The site on this BrnT family toxin from bacteria poses a mixed chemical problem: hydrophobic side chains lie among glutamates on a surface of helix, strand and loop. A binder has to cover the nonpolar patches while accommodating the acids beside them. The binder here is a nanobody, numbered sequentially along its chain rather than by an antibody scheme. All structures and binding outcomes are computed predictions, with no experiment behind them.

Target sequence: MRLRYLDWDETIVKHIARHNITPNEVEEAFEGKHLVYKSRDGRYTLLGRSSAGRYLMIAFVVKVGIVHVITSRDMNRAEKKRYQ

Starting nanobody: QVQLQESGGGSVQAGGSLKLSCAASGRTSSINIMGWFRQAPGQDREFVATIFRSGLPVYADSVKGRFTISRDNAKNTGYLQMNSLKPEDTAVYYCAAGRGGWLSRPEGYDYWGQGTQVTVSS

Predicted starting complex, target first:
Amino acid sequence: MRLRYLDWDETIVKHIARHNITPNEVEEAFEGKHLVYKSRDGRYTLLGRSSAGRYLMIAFVVKVGIVHVITSRDMNRAEKKRYQ
Amino acid sequence: QVQLQESGGGSVQAGGSLKLSCAASGRTSSINIMGWFRQAPGQDREFVATIFRSGLPVYADSVKGRFTISRDNAKNTGYLQMNSLKPEDTAVYYCAAGRGGWLSRPEGYDYWGQGTQVTVSS
Repeated sequence: MRLRYLDWDETIVKHIARHNITPNEVEEAFEGKHLVYKSRDGRYTLLGRSSAGRYLMIAFVVKVGIVHVITSRDMNRAEKKRYQ
Repeated sequence: QVQLQESGGGSVQAGGSLKLSCAASGRTSSINIMGWFRQAPGQDREFVATIFRSGLPVYADSVKGRFTISRDNAKNTGYLQMNSLKPEDTAVYYCAAGRGGWLSRPEGYDYWGQGTQVTVSS
């Protein structure tokens, strides 16, 4: 999935910072090699990597063609296996 | 529209400090993020830092702990305090501004300054 638009909520920026994740790492994961699938709750999950090689899970929604990140964390073992 | 003018560039020895300024003029009400990118010869522009109108900053890993971004909304001016400078920080530094979207990509910024040279010698 190639997305032209993100819109960052500052609350979300602060939230992901608690996982030591920055918006630029999330943006790198969107731009690089990634796997996207739809979640049961109507959200999307992206599995991708930062430029430094960090394995990230990103939960987001799309409204009017704009991506809104909900949260991000490091991938767990099952997610890494699915990504590879 | 919006014009951005950088100042404060120059030459310093490694370990030194510089403070960059970016003055915005024109229709500045549309600016939500003000940021800095840098470009060394033969390389793509690299994200350095950006700051929301609220004052919330975002930094690239390479400058975190050494650089501090700030802004004065009343003056429509952004600042980048650069400490513990290294030769690898040598680049042309560009101020950029936009409404939001991508924070660490040039495509997220609508307005760009002309650039100011920073040179760090060993």

The starting design is the first lead, and it engages the target mainly through CDR2 and CDR3. Every edit is to the binder.

## Candidate 1: position 101

With the current lead as the baseline, glycine 101 to tyrosine leaves predicted affinity about level. This CDR3 glycine only grazes the target's Leu6, Asp7, Trp8 and Glu27. The tyrosine lies against Tyr5, Asp7 and Ile66, and binder Trp102 gains a backbone hydrogen bond with target Leu6. A ring evidently fits, but the added contacts bring no clear benefit, and glycine stays.

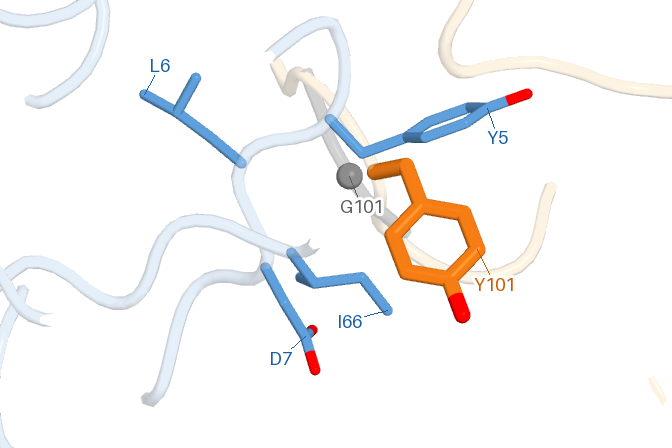
Glycine 101 to tyrosine beside target Tyr5, Leu6, Asp7 and Ile66, with the old side chain gray, the new one orange and target residues blue. Only one of the repeated predictions is pictured each time, with dashes for its possible hydrogen bonds; the text goes by what most predictions agree on, which may be fewer bonds.

## Candidate 2: position 56

With leucine 56 to tyrosine, the modelled association seems to hold. The CDR2 leucine rests on the target's helical Glu10, Val13 and Lys14, and tyrosine keeps the latter two. Its ring can presumably cover valine and the lysine's hydrocarbon stem about as well. The edit is not adopted.

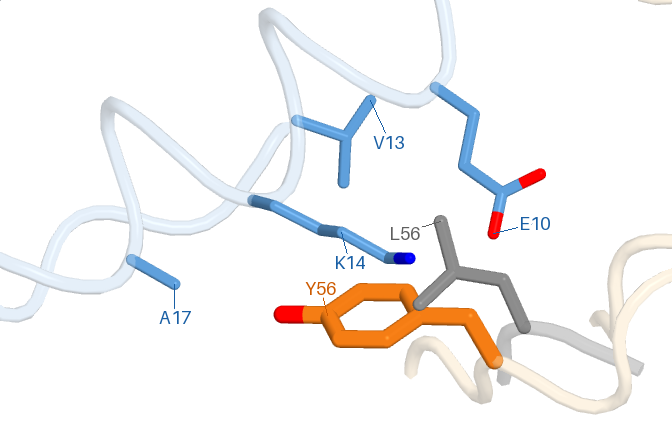
Leucine 56 to tyrosine, with target Glu10, Val13, Lys14 and Ala17.

## Candidate 3: position 58

The valine 58 to leucine variant is expected to bind more weakly than the current lead. Either side chain at this CDR2 position touches target Pro23, and the binder's framework Asp61 is no longer near target Glu25. Separating like charges should help, so the contacts do not explain the decline.

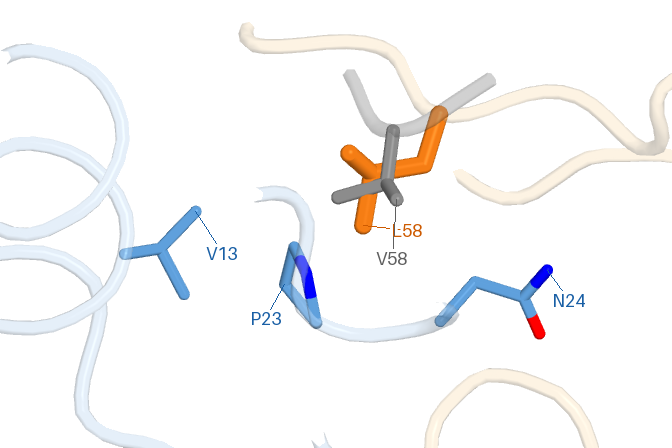
Valine 58 to leucine, with target Val13, Pro23 and Asn24.

## Candidate 4: position 52

With phenylalanine 52 to glutamine introduced, predicted affinity falls sharply. The CDR2 phenylalanine lies against target Glu10, whereas the variant has no reliable placement on the target. Glutamine could in principle hydrogen bond to that acid, but the broad nonpolar ring seems to matter more.

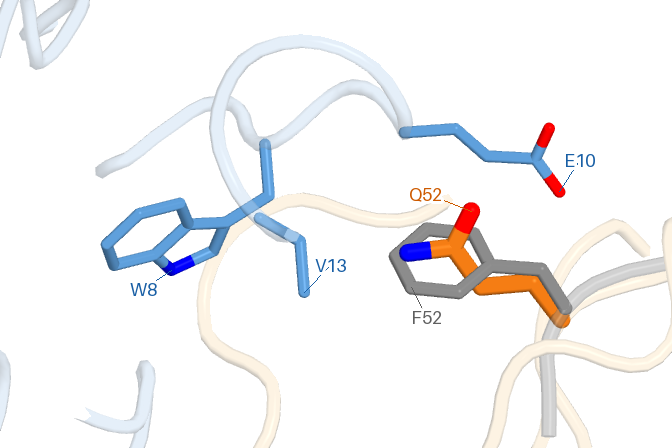
Phenylalanine 52 to glutamine, with target Trp8, Glu10 and Val13.

## Candidate 5: position 52

With phenylalanine 52 to valine, the binder's modelled hold loosens greatly. Again no dependable complex emerges. Valine is nonpolar but short, which suggests that covering target Glu10 takes the ring's size or shape as well as its hydrophobicity.

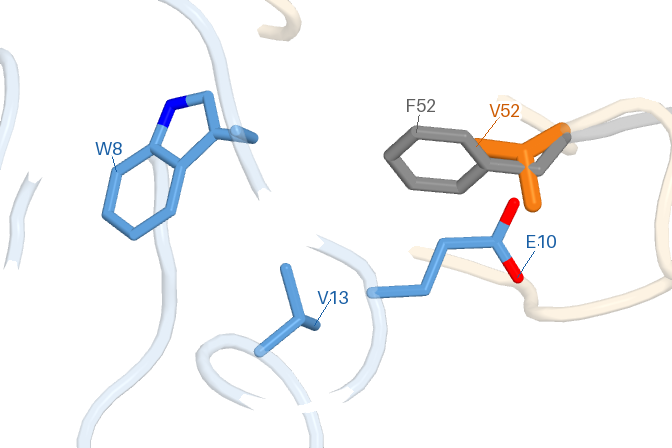
Phenylalanine 52 to valine, laid onto the earlier design's pose, with target Trp8, Glu10 and Val13.

## Candidate 6: position 104

Relative to the current lead, serine 104 to glutamate greatly lowers predicted affinity. This CDR3 serine touches target Asn24 and hydrogen bonds to Glu27 through both hydroxyl and backbone. The variant's binding mode is uncertain. Replacing a small donor with a longer acid probably brings both crowding and repulsion at Glu27.

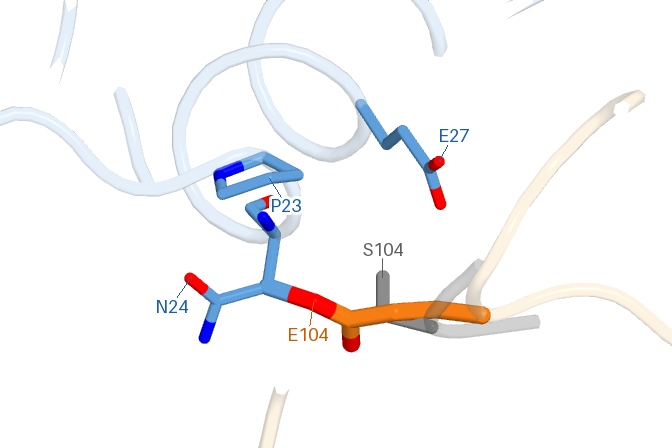
Serine 104 to glutamate, with target Pro23, Asn24 and Glu27.

## Candidate 7: positions 52, 56 and 103

With phenylalanine 52 to arginine, leucine 56 to tyrosine and leucine 103 to threonine, the modelled association deteriorates severely. No trustworthy arrangement is found. In the lead, CDR3 Leu103 contacts target Trp8 and Pro23, and its backbone bonds to Glu27. Tyr56 is tolerated alone, so suspicion falls on losing Phe52 or Leu103, though the effects cannot be separated.

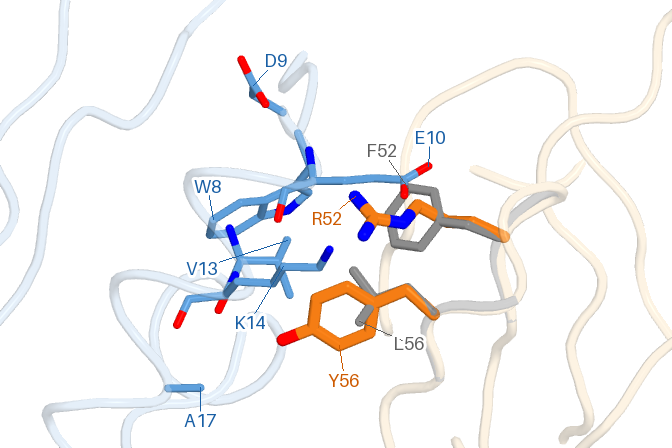
Leucine 56 to tyrosine and phenylalanine 52 to arginine, laid onto the earlier design's pose, with target Trp8, Glu10, Val13 and Lys14.

## Candidate 8: positions 54, 56 and 103

The variant combining serine 54 to glycine, leucine 56 to phenylalanine and leucine 103 to glutamate is predicted to bind more weakly than the current lead. It also docks differently. CDR2 Ser54's hydrogen bond to target Glu10 gives way to a glycine backbone bond to Asp7. Phe56 bonds backbone to backbone with target Trp8 and touches Trp8, Asp9, Val13 and Pro23. Glu103 gives up leucine's contacts and sits near target Glu27, a plausible but unisolated source of repulsion.

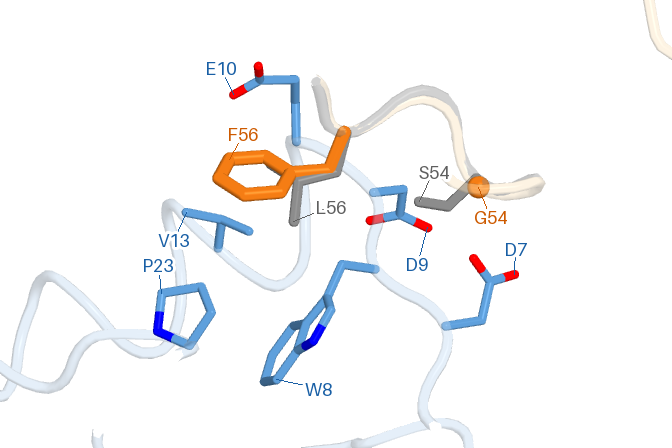
Leucine 56 to phenylalanine and serine 54 to glycine, with the old binder laid onto the new pose, near target Asp7, Trp8, Glu10, Val13 and Pro23.

## Candidate 9: position 58

With valine 58 to phenylalanine introduced, computed affinity falls. The ring reaches beyond target Pro23 to Val13 and Thr22. However, the binder's framework Phe47 leaves target Asn24, Leu56 leaves Glu10, and Asp61 moves away from Glu25. The extra bulk may gain local contact by unseating its neighbours.

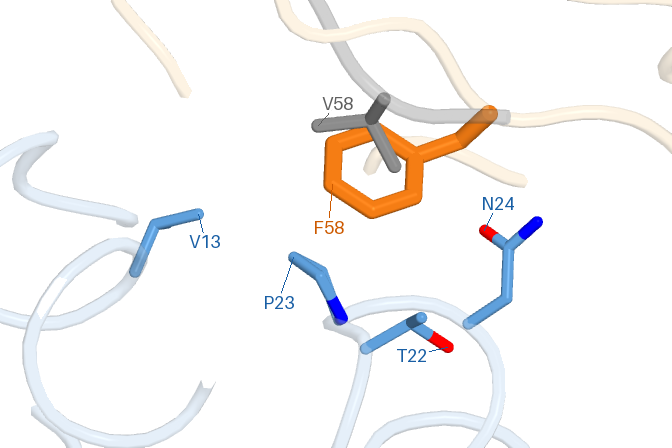
Valine 58 to phenylalanine, with target Val13, Thr22, Pro23 and Asn24.

## Candidate 10: position 54

With serine 54 to asparagine, the predicted hold loosens. Asparagine still touches target Glu10 but lacks serine's hydrogen bond, and binder Ser104 loses contact with target Asn24. The short hydroxyl seems better placed for this carboxylate than a longer amide.

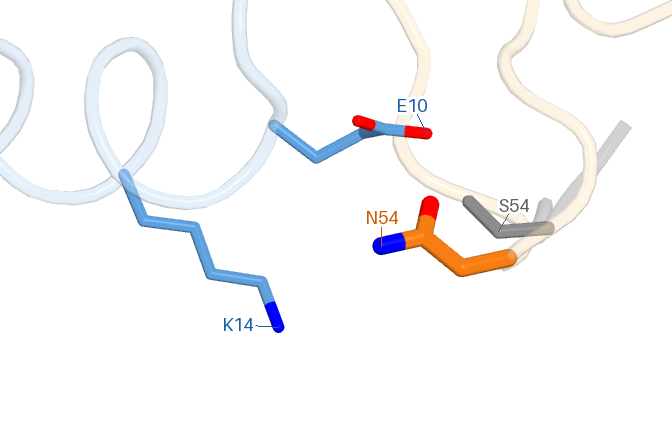
Serine 54 to asparagine, with target Glu10 and Lys14.

## Candidate 11: position 56

Against the current lead, leucine 56 to aspartate lowers predicted affinity. Aspartate forms a salt bridge with target Lys14, but it also approaches Glu10 and gives up leucine's cover of Val13. The ion pair apparently cannot repay the repulsion and lost nonpolar contact.

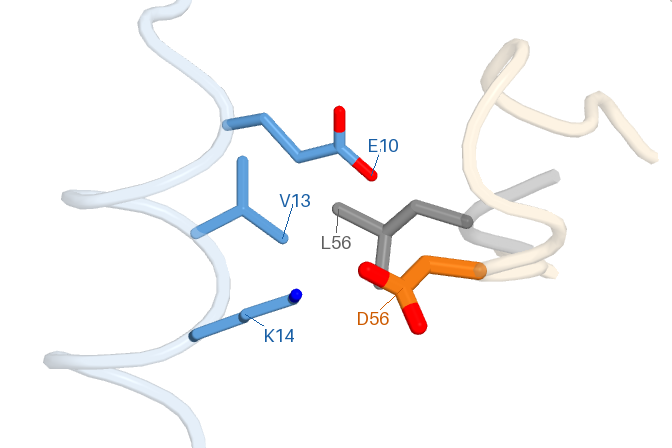
Leucine 56 to aspartate, with target Glu10, Val13 and Lys14.

## Candidate 12: position 54

With serine 54 to tyrosine, the modelled association deteriorates drastically. The binder can no longer be placed with confidence. Tyrosine keeps a hydroxyl, but probably carries it too far out to reproduce serine's bond to target Glu10.

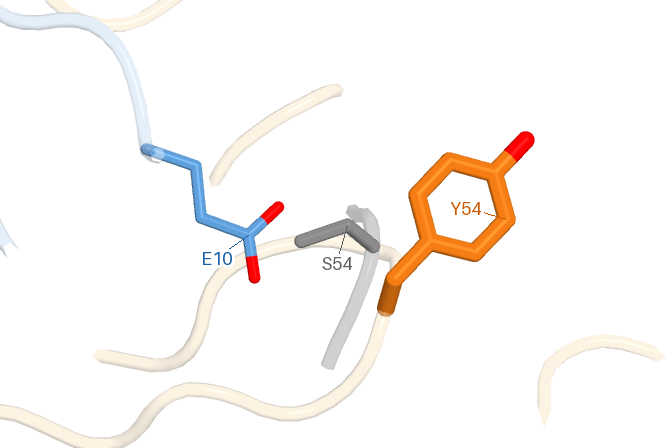
Serine 54 to tyrosine, with target Glu10.

## Candidate 13: positions 58, 104 and 110

The variant with valine 58 to phenylalanine, serine 104 to methionine and aspartate 110 to alanine is expected to bind far more weakly than the current lead. Phe58 keeps target Pro23, and Met104 keeps Asn24 but loses the hydrogen bonds to Glu27. Position 110, in CDR3, makes no lasting contact either way. Binder Phe52 gains target Trp8, while Phe47 and Asp61 draw away from Asn24 and Glu25. Phe58 is unfavorable alone, and the lost bonds may deepen the decline.

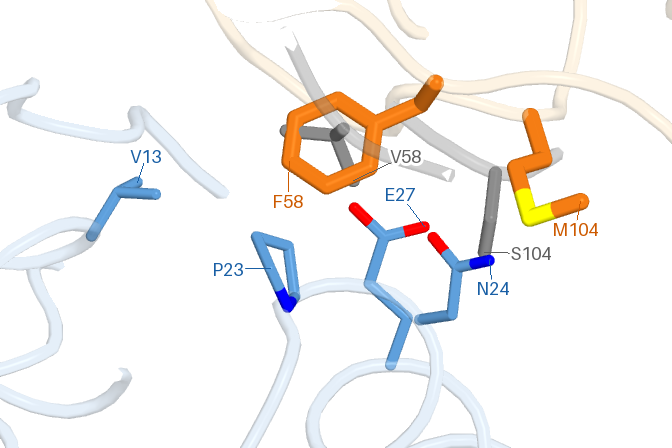
Valine 58 to phenylalanine and serine 104 to methionine, with target Val13, Pro23, Asn24 and Glu27.

## Candidate 14: positions 56, 58 and 110

With leucine 56 to tyrosine, valine 58 to leucine and aspartate 110 to alanine introduced, predicted affinity rises, and this candidate becomes the current lead. Tyr56 covers target Val13 and Lys14 but leaves Glu10, while Leu58 now spans Val13 and Pro23. Binder Ser104 and Arg105 gain hydrogen bonds to target Asn24 as Phe47 leaves it, and Asp61 moves away from Glu25. Ala110 has no steady contact.

Alone, Tyr56 is neutral and Leu58 unfavorable. The gain could reflect cooperation between them, removal of an acid, or both.

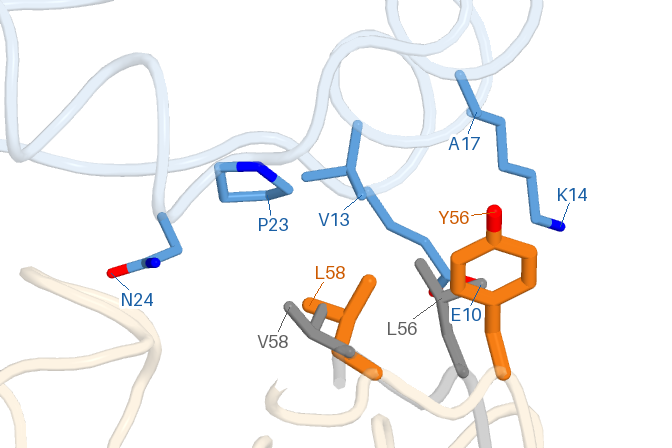
Leucine 56 to tyrosine and valine 58 to leucine, with target Glu10, Val13, Lys14, Pro23 and Asn24.

## Candidate 15: position 33

With isoleucine 33 to valine, the modelled hold tightens, and the edit is carried forward. Neither side chain at this CDR1 position touches the target consistently, so contacts offer no explanation. The smaller residue may help neighbouring loops settle.

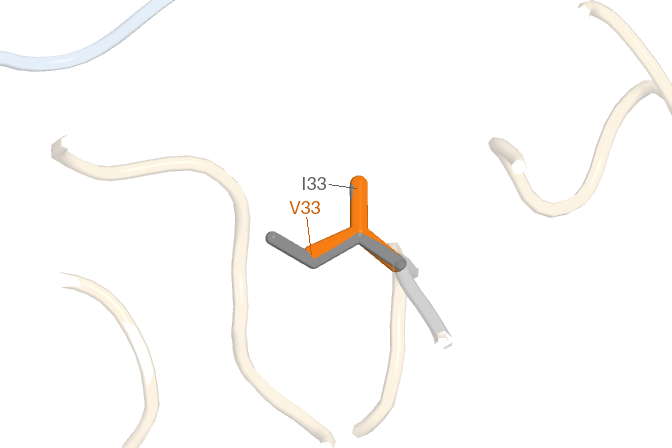
Isoleucine 33 to valine, with no target residue close enough to draw.

## Candidate 16: positions 102, 103 and 104

Compared with the current lead, tryptophan 102 to tyrosine, leucine 103 to alanine and serine 104 to tyrosine together greatly lower predicted affinity. No convincing complex results. In the lead, Trp102 hydrogen bonds to the backbone of target Arg4 and lies against Leu6, Glu27 and Glu31. Leu103 covers target Trp8 and Pro23, and Ser104 bonds to Asn24 and Glu27. This CDR3 stretch looks like an anchor, although no single edit can be blamed.

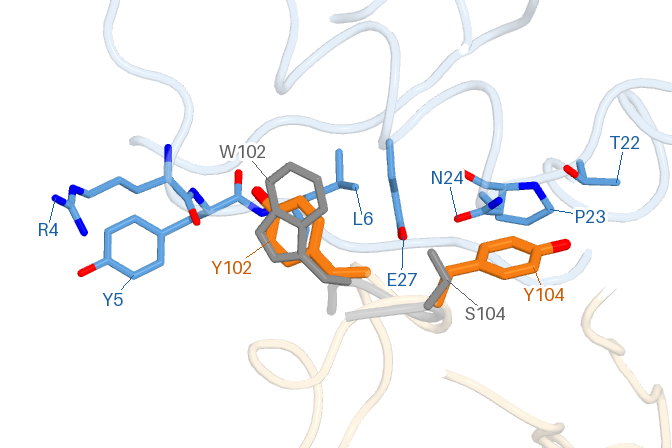
Tryptophan 102 to tyrosine and serine 104 to tyrosine, laid onto the earlier design's pose, with target Arg4, Leu6, Pro23, Asn24 and Glu27.

## Candidate 17: position 107

With glutamate 107 to glycine, the modelled association seems to improve, giving a new lead. This CDR3 position has no persistent target contact before or after. Less negative charge facing an acidic site, or a freer loop backbone, could account for it, but both are inferences.

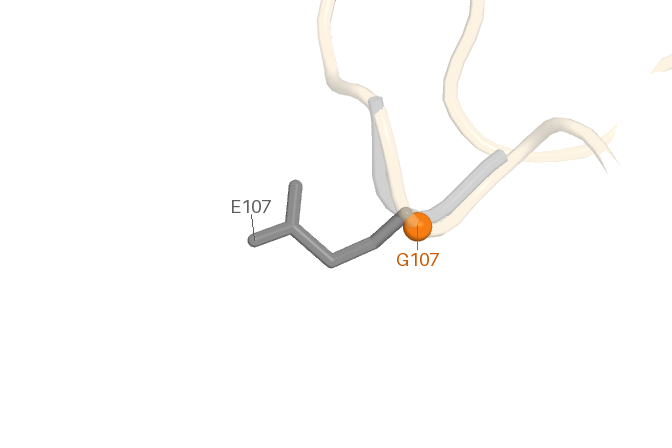
Glutamate 107 to glycine, with no target residue close enough to draw.

## What this target wants

The best design overall is candidate 17, carrying Val33, Tyr56, Leu58, Gly107 and Ala110. Its interface is modelled with confidence, and its predicted binding is far stronger than the starting design's.

Final nanobody: QVQLQESGGGSVQAGGSLKLSCAASGRTSSINVMGWFRQAPGQDREFVATIFRSGYPLYADSVKGRFTISRDNAKNTGYLQMNSLKPEDTAVYYCAAGRGGWLSRPGGYAYWGQGTQVTVSS

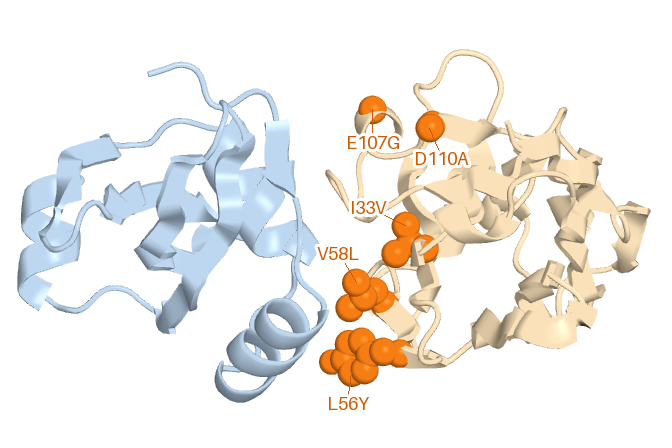
The whole final complex, with the target pale blue, the binder pale orange and side chains that differ from the start as orange spheres.

In CDR2, the predictions favor Phe52's ring against target Glu10 and Val13, with the small Ser54 hydroxyl bonding to Glu10. Position 56 suits leucine or tyrosine over target Val13 and Lys14. Position 58 suits an aliphatic residue at Pro23, with leucine favored only alongside Tyr56 and Ala110.

In CDR3, they favor keeping the central stretch intact. Binder Gly100 bonds backbone to backbone with target Trp8. Trp102 lays a large ring across Leu6, Glu27, Phe30 and Glu31 while bonding to Arg4's backbone, and Leu103 gives nonpolar cover to Trp8 and Pro23. Ser104 supplies compact hydrogen bonding to Asn24 and Glu27, and Arg105 bonds to Asn24 and forms a salt bridge with Glu31. Among these binder positions, only 104 is edited alone.

The predictions argue against acids near target Glu10 or Glu27, larger residues at binder positions 54 and 104, phenylalanine at 58, and loss of the ring at 52. Added contact alone does not ensure a gain. Once the core is in place, they favor trimming side chains outside the contact surface, as with Val33 and Gly107.